The target is a bacterial protein annotated as dihydroorotate dehydrogenase.

Target sequence: MSKEKYCLVYITTKDKDEAKKIGFELVSNRLAAGVNIIDKLESIYWWEGKVQNGSEALLIAKTKESIVPALIEKVKSLHSYEVPCVVSLPINEGSHDFLKWIDNEVN

Starting minibinder sequence: SKRFIRWAKGLIRRIEVVIEKANVKNAKIARIQLEAFETQLEKLKKEVKEAGDDSKELKKLIKRIEKLIKKFKKLVKKYEAEAAALAAQ

In silico complex, binder last:
Amino acid sequence: MSKEKYCLVYITTKDKDEAKKIGFELVSNRLAAGVNIIDKLESIYWWEGKVQNGSEALLIAKTKESIVPALIEKVKSLHSYEVPCVVSLPINEGSHDFLKWIDNEVN
Amino acid sequence: SKRFIRWAKGLIRRIEVVIEKANVKNAKIARIQLEAFETQLEKLKKEVKEAGDDSKELKKLIKRIEKLIKKFKKLVKKYEAEAAALAAQ
């Protein structure tokens, strides 16, 4: 029998304000049951042939796997980055009431 | 430029996937995806204009995206109407 799969979606943004804007849109559109925002994220990464340093914010969304393609497109429509980090992380197990909450609040 | 062509090709690919998957049961999600693609196209067109990129390949890809969005919009409207009819029964 098929079982609904849940995930976290890991999203980096240029700052907290962008994380708040995107997070609000995801929740209000029922693409995420909720989000967490962490302001101070230090980044070290390859870009255009050089190692770069940056300060970013982290946005973590709680949702269903079936929603992730729409969530990604919404993030891309709002994100300031050319290549935004938007990736899903499967929730292998979770408390029943928490997973039920995700189910109830997203499309 | 090469980045705009990559962006346009990626958008085409993702729109083609959602057209295949759209149905009466996911019509609401499909509407959200349609609006997101419309916004992404406008963003691409704005940045292409600002960069002054007049590549023939890029213009051709943008026209293809417009055709795909028009097709997807018709499909979303169809399934929204079917979903509304089912809800009224």

All structures and outcomes described here are model predictions, not experimental results.

The first candidate changes binder lysine 28 to histidine. Predicted affinity declines from the running best, here the starting design. Lys28 touches and hydrogen-bonds to target Asn107. His28 still reaches that residue, bonding to its backbone, but binder Ile29 loses its contact there. That loss may outweigh a new contact between binder Arg3 and target Glu82.

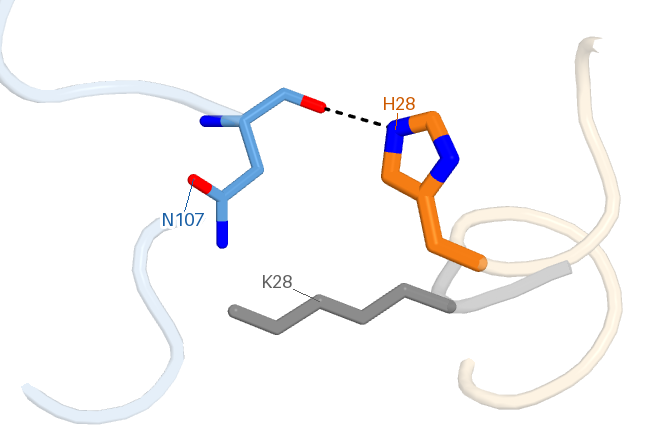
Lysine 28 to histidine beside target Asn107, with the old side chain gray, the new one orange and the target blue. Each close-up shows one of several predicted models, with close polar atoms joined by dashes; some don't hold up in repeat predictions, and the text doesn't count them.

With arginine 14 to asparagine, alanine 36 to arginine and glutamine 40 to threonine, the binder is expected to bind far less avidly than the running best. All three original residues touch target Glu73, with Arg14 forming a salt bridge and Gln40 hydrogen bonds. The candidate cannot be placed reliably, possibly because this cluster is disrupted.

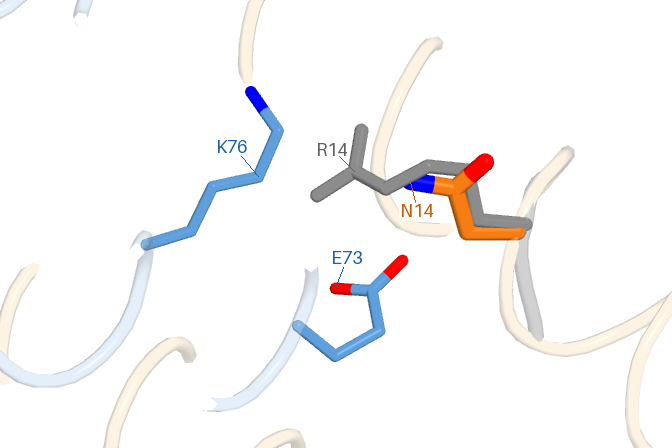
Arginine 14 to asparagine, overlaid on the earlier pose near target Glu73 and Lys76.

Set against the running best, the candidate with arginine 3 to asparagine, arginine 14 to aspartate and lysine 43 to leucine is predicted to bind far more weakly. Its position is uncertain, but aspartate would face target Glu73 with a like charge, and leucine cannot reproduce the hydrogen bonds from Lys43 to the backbone of target Lys76 and His79. Arg3 only grazes target Glu82.

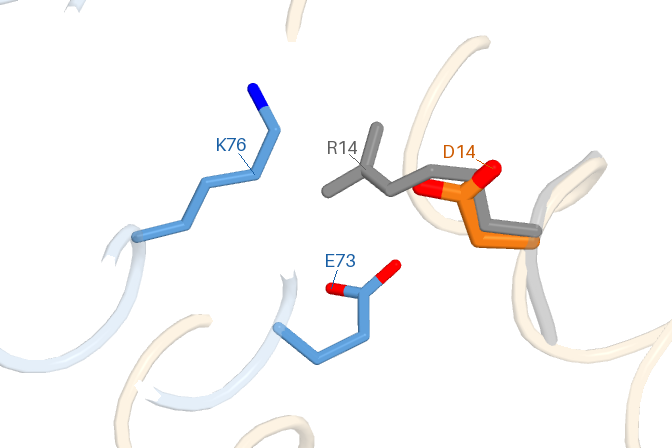
Arginine 14 to aspartate, overlaid on the earlier pose near target Glu73 and Lys76.

Our model suggests that threonine 39 to tyrosine hinders recognition of the target. Thr39 rests against Ser77 on a target helix. An aromatic ring may be too bulky there, although no dependable structure supports this reading.

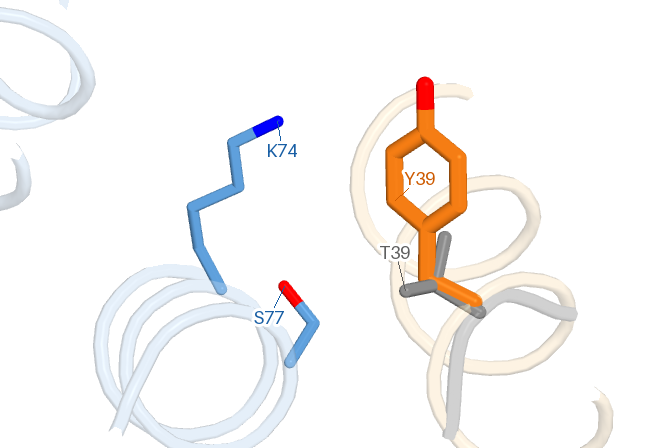
Threonine 39 to tyrosine, with target Lys74 and Ser77.

Given phenylalanine 37 to histidine, threonine 39 to leucine and glutamine 40 to lysine, the model expects greatly diminished binding. Originally, Phe37 touches target Glu73, Thr39 touches target Ser77, and Gln40 hydrogen-bonds to both the backbone and side chain of Glu73. The new arrangement is unresolved, and no single replacement can be blamed.

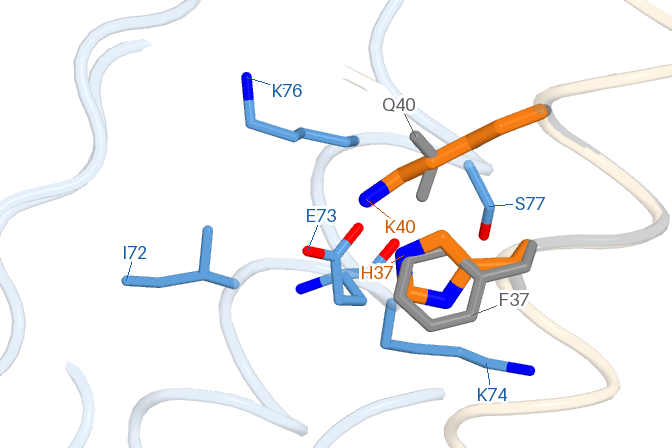
Glutamine 40 to lysine and phenylalanine 37 to histidine, overlaid on the earlier pose near target Glu73, Lys76 and Ser77.

Combining arginine 3 to asparagine, isoleucine 32 to aspartate and glutamine 40 to arginine sharply weakens predicted binding. Aspartate puts a charge where Ile32 makes a hydrophobic contact with target Leu31, and arginine may be too long to copy the hydrogen bonds of Gln40. Either could contribute, but the new contacts remain uncertain.

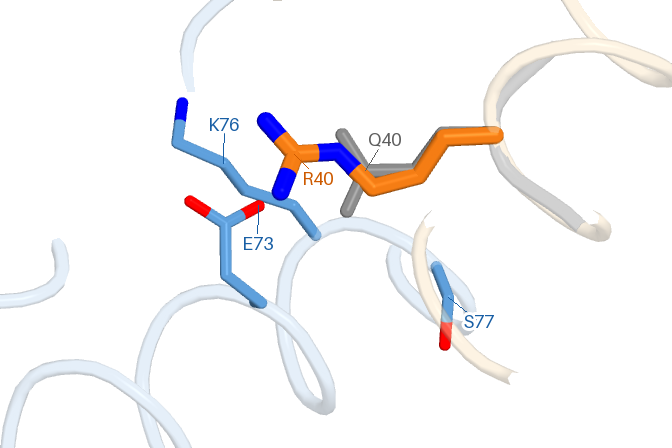
Glutamine 40 to arginine, overlaid on the earlier pose near target Glu73, Lys76 and Ser77.

For arginine 14 to asparagine alone, predicted affinity falls far below the running best, and no reliable complex emerges. Short, neutral asparagine cannot form the salt bridge to target Glu73. That bridge and the packing of Arg14 thus appear to outweigh any repulsion from nearby target Lys76.

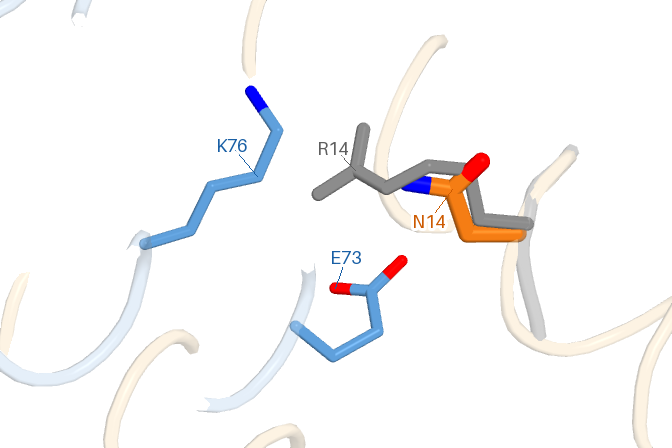
Arginine 14 to asparagine, superimposed on the earlier pose beside target Glu73 and Lys76.

The binder with glutamine 40 to aspartate is expected to bind far less avidly than the running best. Gln40 lies against target Lys76 and Ser77 while hydrogen-bonding to Glu73. The candidate's placement is unclear, but aspartate is shorter, lacks the amide donor and would probably repel that glutamate.

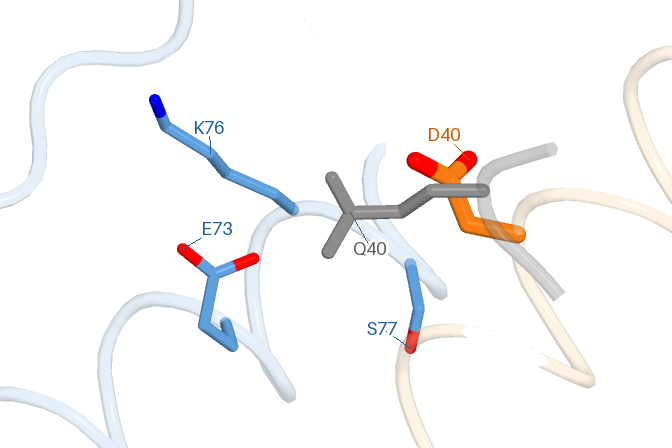
Glutamine 40 to aspartate, with target Glu73, Lys76 and Ser77.

Compared with the running best, the candidate with alanine 36 to methionine, phenylalanine 37 to tyrosine and lysine 43 to asparagine binds far more weakly in the model. Two side chains touching target Glu73 grow, while the one reaching the target backbone shortens. Crowding and lost hydrogen bonds are both plausible, with no trustworthy structure to distinguish them.

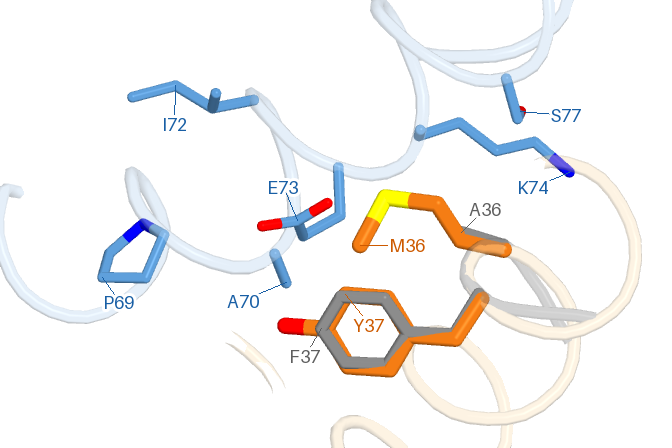
Alanine 36 to methionine and phenylalanine 37 to tyrosine, overlaid on the earlier pose near target Ala70, Glu73 and Ser77.

Our model suggests that isoleucine 32 to tyrosine severely hinders recognition. Ile32 meets Leu31 on a target loop, a pairing of aliphatic side chains. The larger, more polar tyrosine may not fit there, though its position cannot be established.

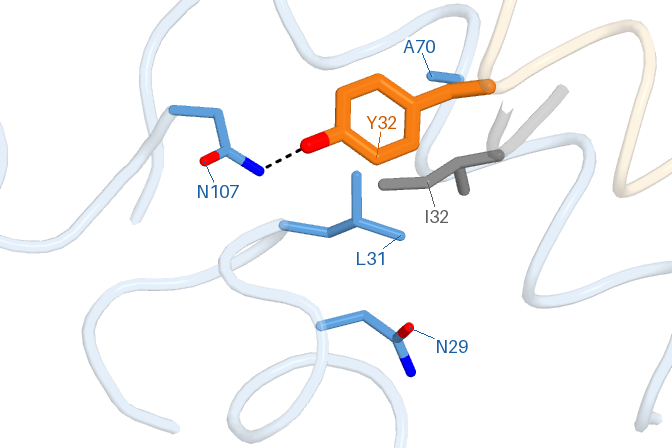
Isoleucine 32 to tyrosine, with target Asn29, Leu31, Ala70 and Asn107.

Given glutamate 47 to lysine, the model expects improved binding. Neither residue, on the binder's second helix, touches the target consistently, so contacts do not explain the gain. The charge reversal might act through longer-range electrostatics or within the binder itself. This candidate becomes the running best, and Lys47 is carried forward.

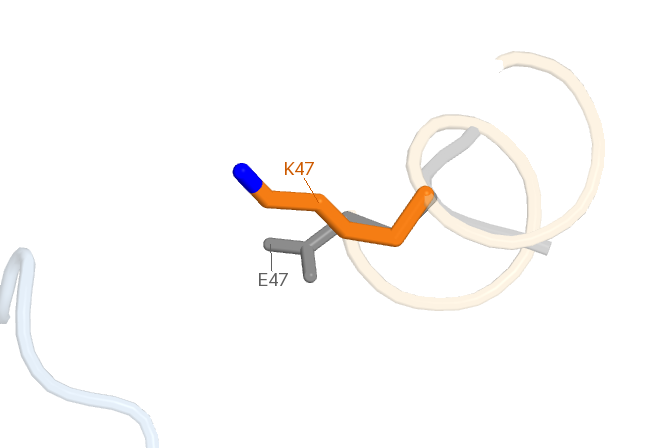
Glutamate 47 to lysine, with no target residue close enough to draw.

Together, isoleucine 29 to valine, glutamine 33 to methionine and phenylalanine 37 to glutamine greatly weaken predicted binding. In the running best, Ile29 touches target Ile67 and Asn107, Gln33 touches target Ala70, and Phe37 touches target Glu73. Reduced nonpolar surface at binder positions 29 and 37 may matter, but the geometry is uncertain and the effects cannot be separated.

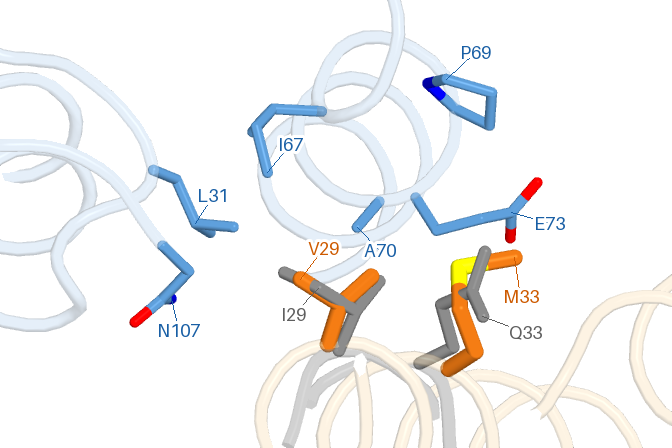
Isoleucine 29 to valine and glutamine 33 to methionine, with target Ile67, Pro69, Ala70 and Asn107.

For valine 18 to alanine, glutamine 33 to methionine and threonine 39 to isoleucine, predicted affinity improves over the running best. Met33 keeps the contact with target Ala70 and adds Pro69, a nonpolar pair that plausibly suits methionine. Ile39 preserves the contact with target Ser77, while binder position 18 has no lasting target contact before or after. No replacement is isolated, and all three join Lys47 in the new running best.

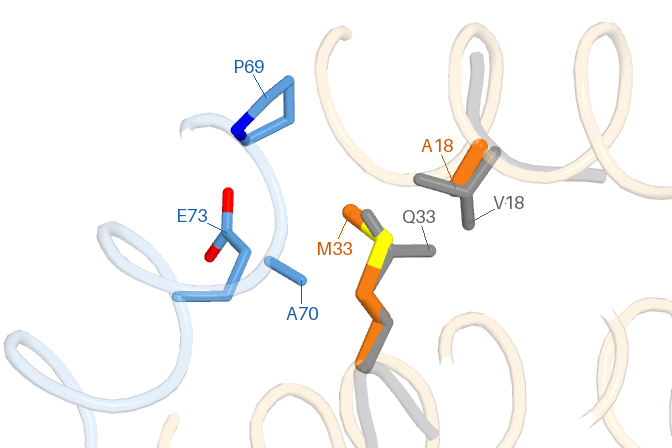
Glutamine 33 to methionine and valine 18 to alanine, with target Pro69, Ala70 and Glu73.

The binder with arginine 14 to leucine, isoleucine 32 to leucine and phenylalanine 37 to tyrosine is predicted to bind far less avidly than the running best. It has no well-defined placement. Losing the salt bridge to target Glu73 is a likely factor, though reshaping the contact with target Leu31 or adding a ring hydroxyl could also contribute.

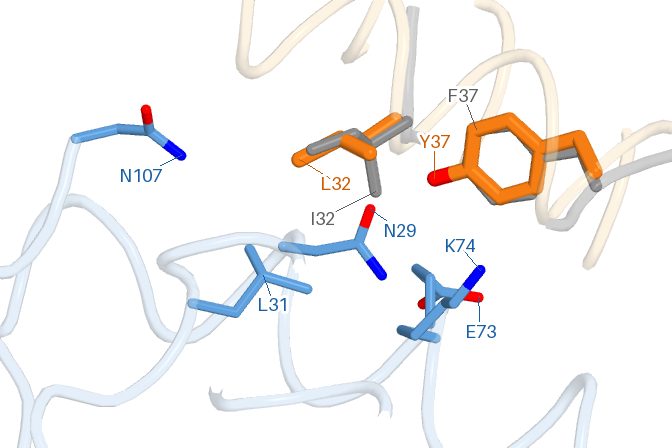
Isoleucine 32 to leucine and phenylalanine 37 to tyrosine, with target Leu31, Glu73 and Lys74.

Against the running best, the candidate with arginine 14 to tryptophan, alanine 36 to arginine and phenylalanine 37 to valine shows far weaker computed binding. All three positions border target Glu73. The complex is unresolved, but a new arginine at binder position 36 apparently does not make up for losing Arg14 and Phe37.

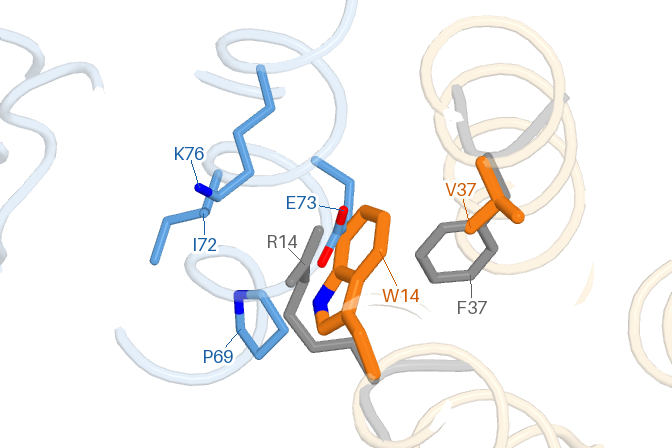
Arginine 14 to tryptophan and phenylalanine 37 to valine, overlaid on the earlier pose near target Pro69, Glu73 and Lys76.

Our model suggests that alanine 36 to tryptophan strongly hinders recognition. The small Ala36 sits directly against target Glu73. An indole ring would probably hold the helices apart, although the candidate cannot be positioned with confidence.

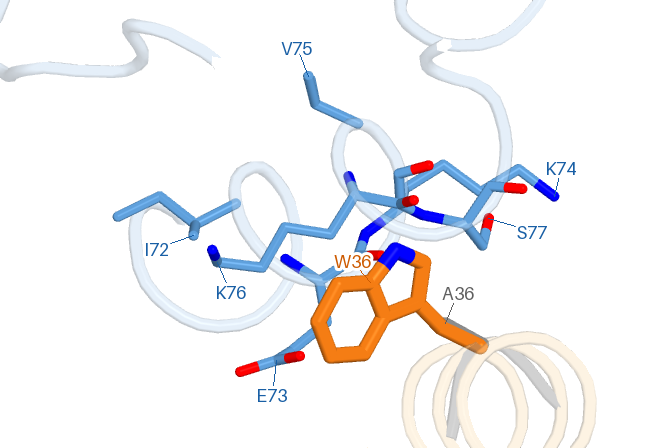
Alanine 36 to tryptophan, overlaid on the earlier pose near target Glu73, Lys74 and Ser77.

Given glycine 10 to arginine, lysine 28 to arginine and methionine 33 to glutamine, the model expects diminished binding. Arg10, like glycine, finds no stable target partner. Arg28 trades a marginal contact with target Asn107 for a hydrogen bond to the backbone of target Asn29. Gln33 keeps target Ala70 but loses Pro69, and binder Trp7 and Ile29 lose target Glu82 and Asn107, respectively. The lost packing may outweigh the new bond.

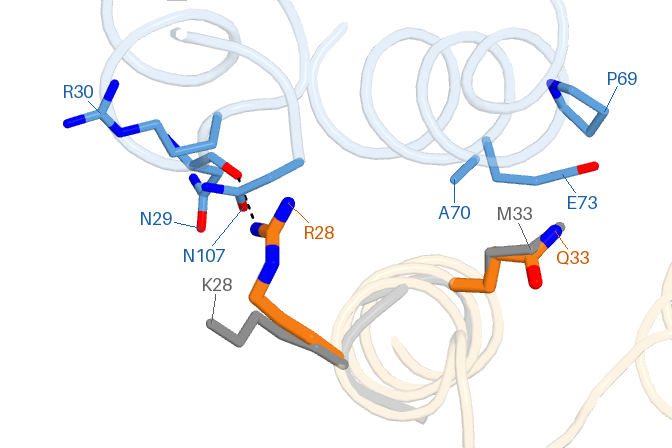
Methionine 33 to glutamine and lysine 28 to arginine, with target Asn29, Pro69, Ala70 and Asn107.

Alanine 36 to glutamine weakens predicted binding. Gln36 retains target Glu73, reaches Lys74 and hydrogen-bonds to Ser77, while binder Lys28, Ile32 and Met33 also gain contacts. However, binder Trp7, Ile29 and Ile39 lose their contacts with target Glu82, Asn107 and Ser77, respectively. The larger residue seems to shift the interface at a cost that the additions do not repay.

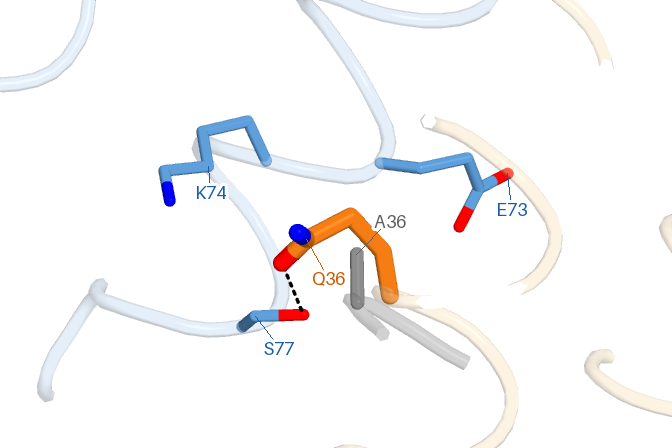
Alanine 36 to glutamine, with target Glu73, Lys74 and Ser77.

For arginine 3 to proline, isoleucine 32 to valine and methionine 33 to valine, predicted affinity declines steeply from the running best. Val32 only brushes target Leu31, Asn29 and Lys74, and Val33 keeps target Ala70 without Pro69, suggesting that both are too short. Proline may also disturb the binder's first helix, where Trp7 loses its contact with target Glu82.

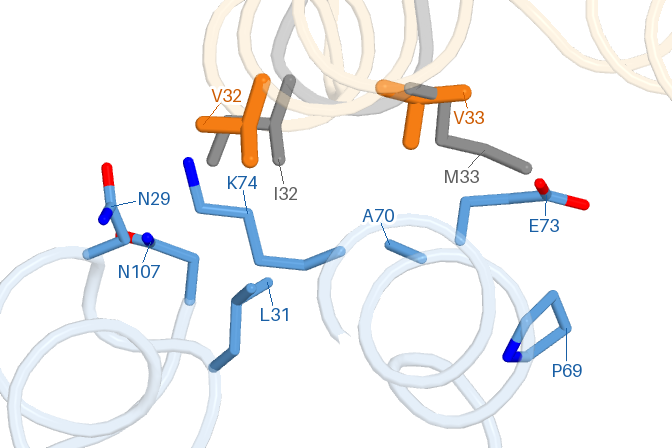
Isoleucine 32 to valine and methionine 33 to valine, with target Leu31, Pro69 and Ala70.

The best design overall carries valine 18 to alanine, glutamine 33 to methionine, threonine 39 to isoleucine and glutamate 47 to lysine. It is predicted to bind far better than the start, through a confidently modelled interface.

Final sequence: SKRFIRWAKGLIRRIEVAIEKANVKNAKIARIMLEAFEIQLEKLKKKVKEAGDDSKELKKLIKRIEKLIKKFKKLVKKYEAEAAALAAQ

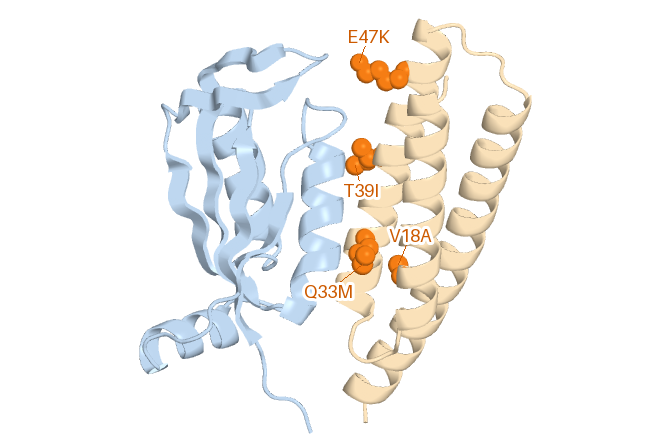
The final complex, with the target pale blue, the binder pale orange and side chains that differ from the start as orange spheres.

The predictions favor a binder organized around target Glu73. Binder Arg14 supplies a salt bridge, Gln40 a neutral hydrogen-bonding amide, and Ala36 a side chain small enough for close approach. Binder Phe37 lies against the same glutamate and Lys43 bonds to the nearby target backbone, though neither is tested alone.

Around this center, the predictions favor nonpolar side chains of moderate size: binder Ile29 against target Ile67, Ile32 against target Leu31, Met33 across target Pro69 and Ala70, and Ile39 beside target Ser77. Support for Ile29, Met33 and Ile39 comes only from combined replacements. Binder Trp7 adds a contact with target Glu82, and lysine is preferred to glutamate at binder position 47 despite making no steady contact. The changes to avoid in the binder are removing Arg14, placing an acid at position 40, enlarging Ala36, introducing tyrosine at 32 or 39 and, probably, shortening the side chains at 32 and 33.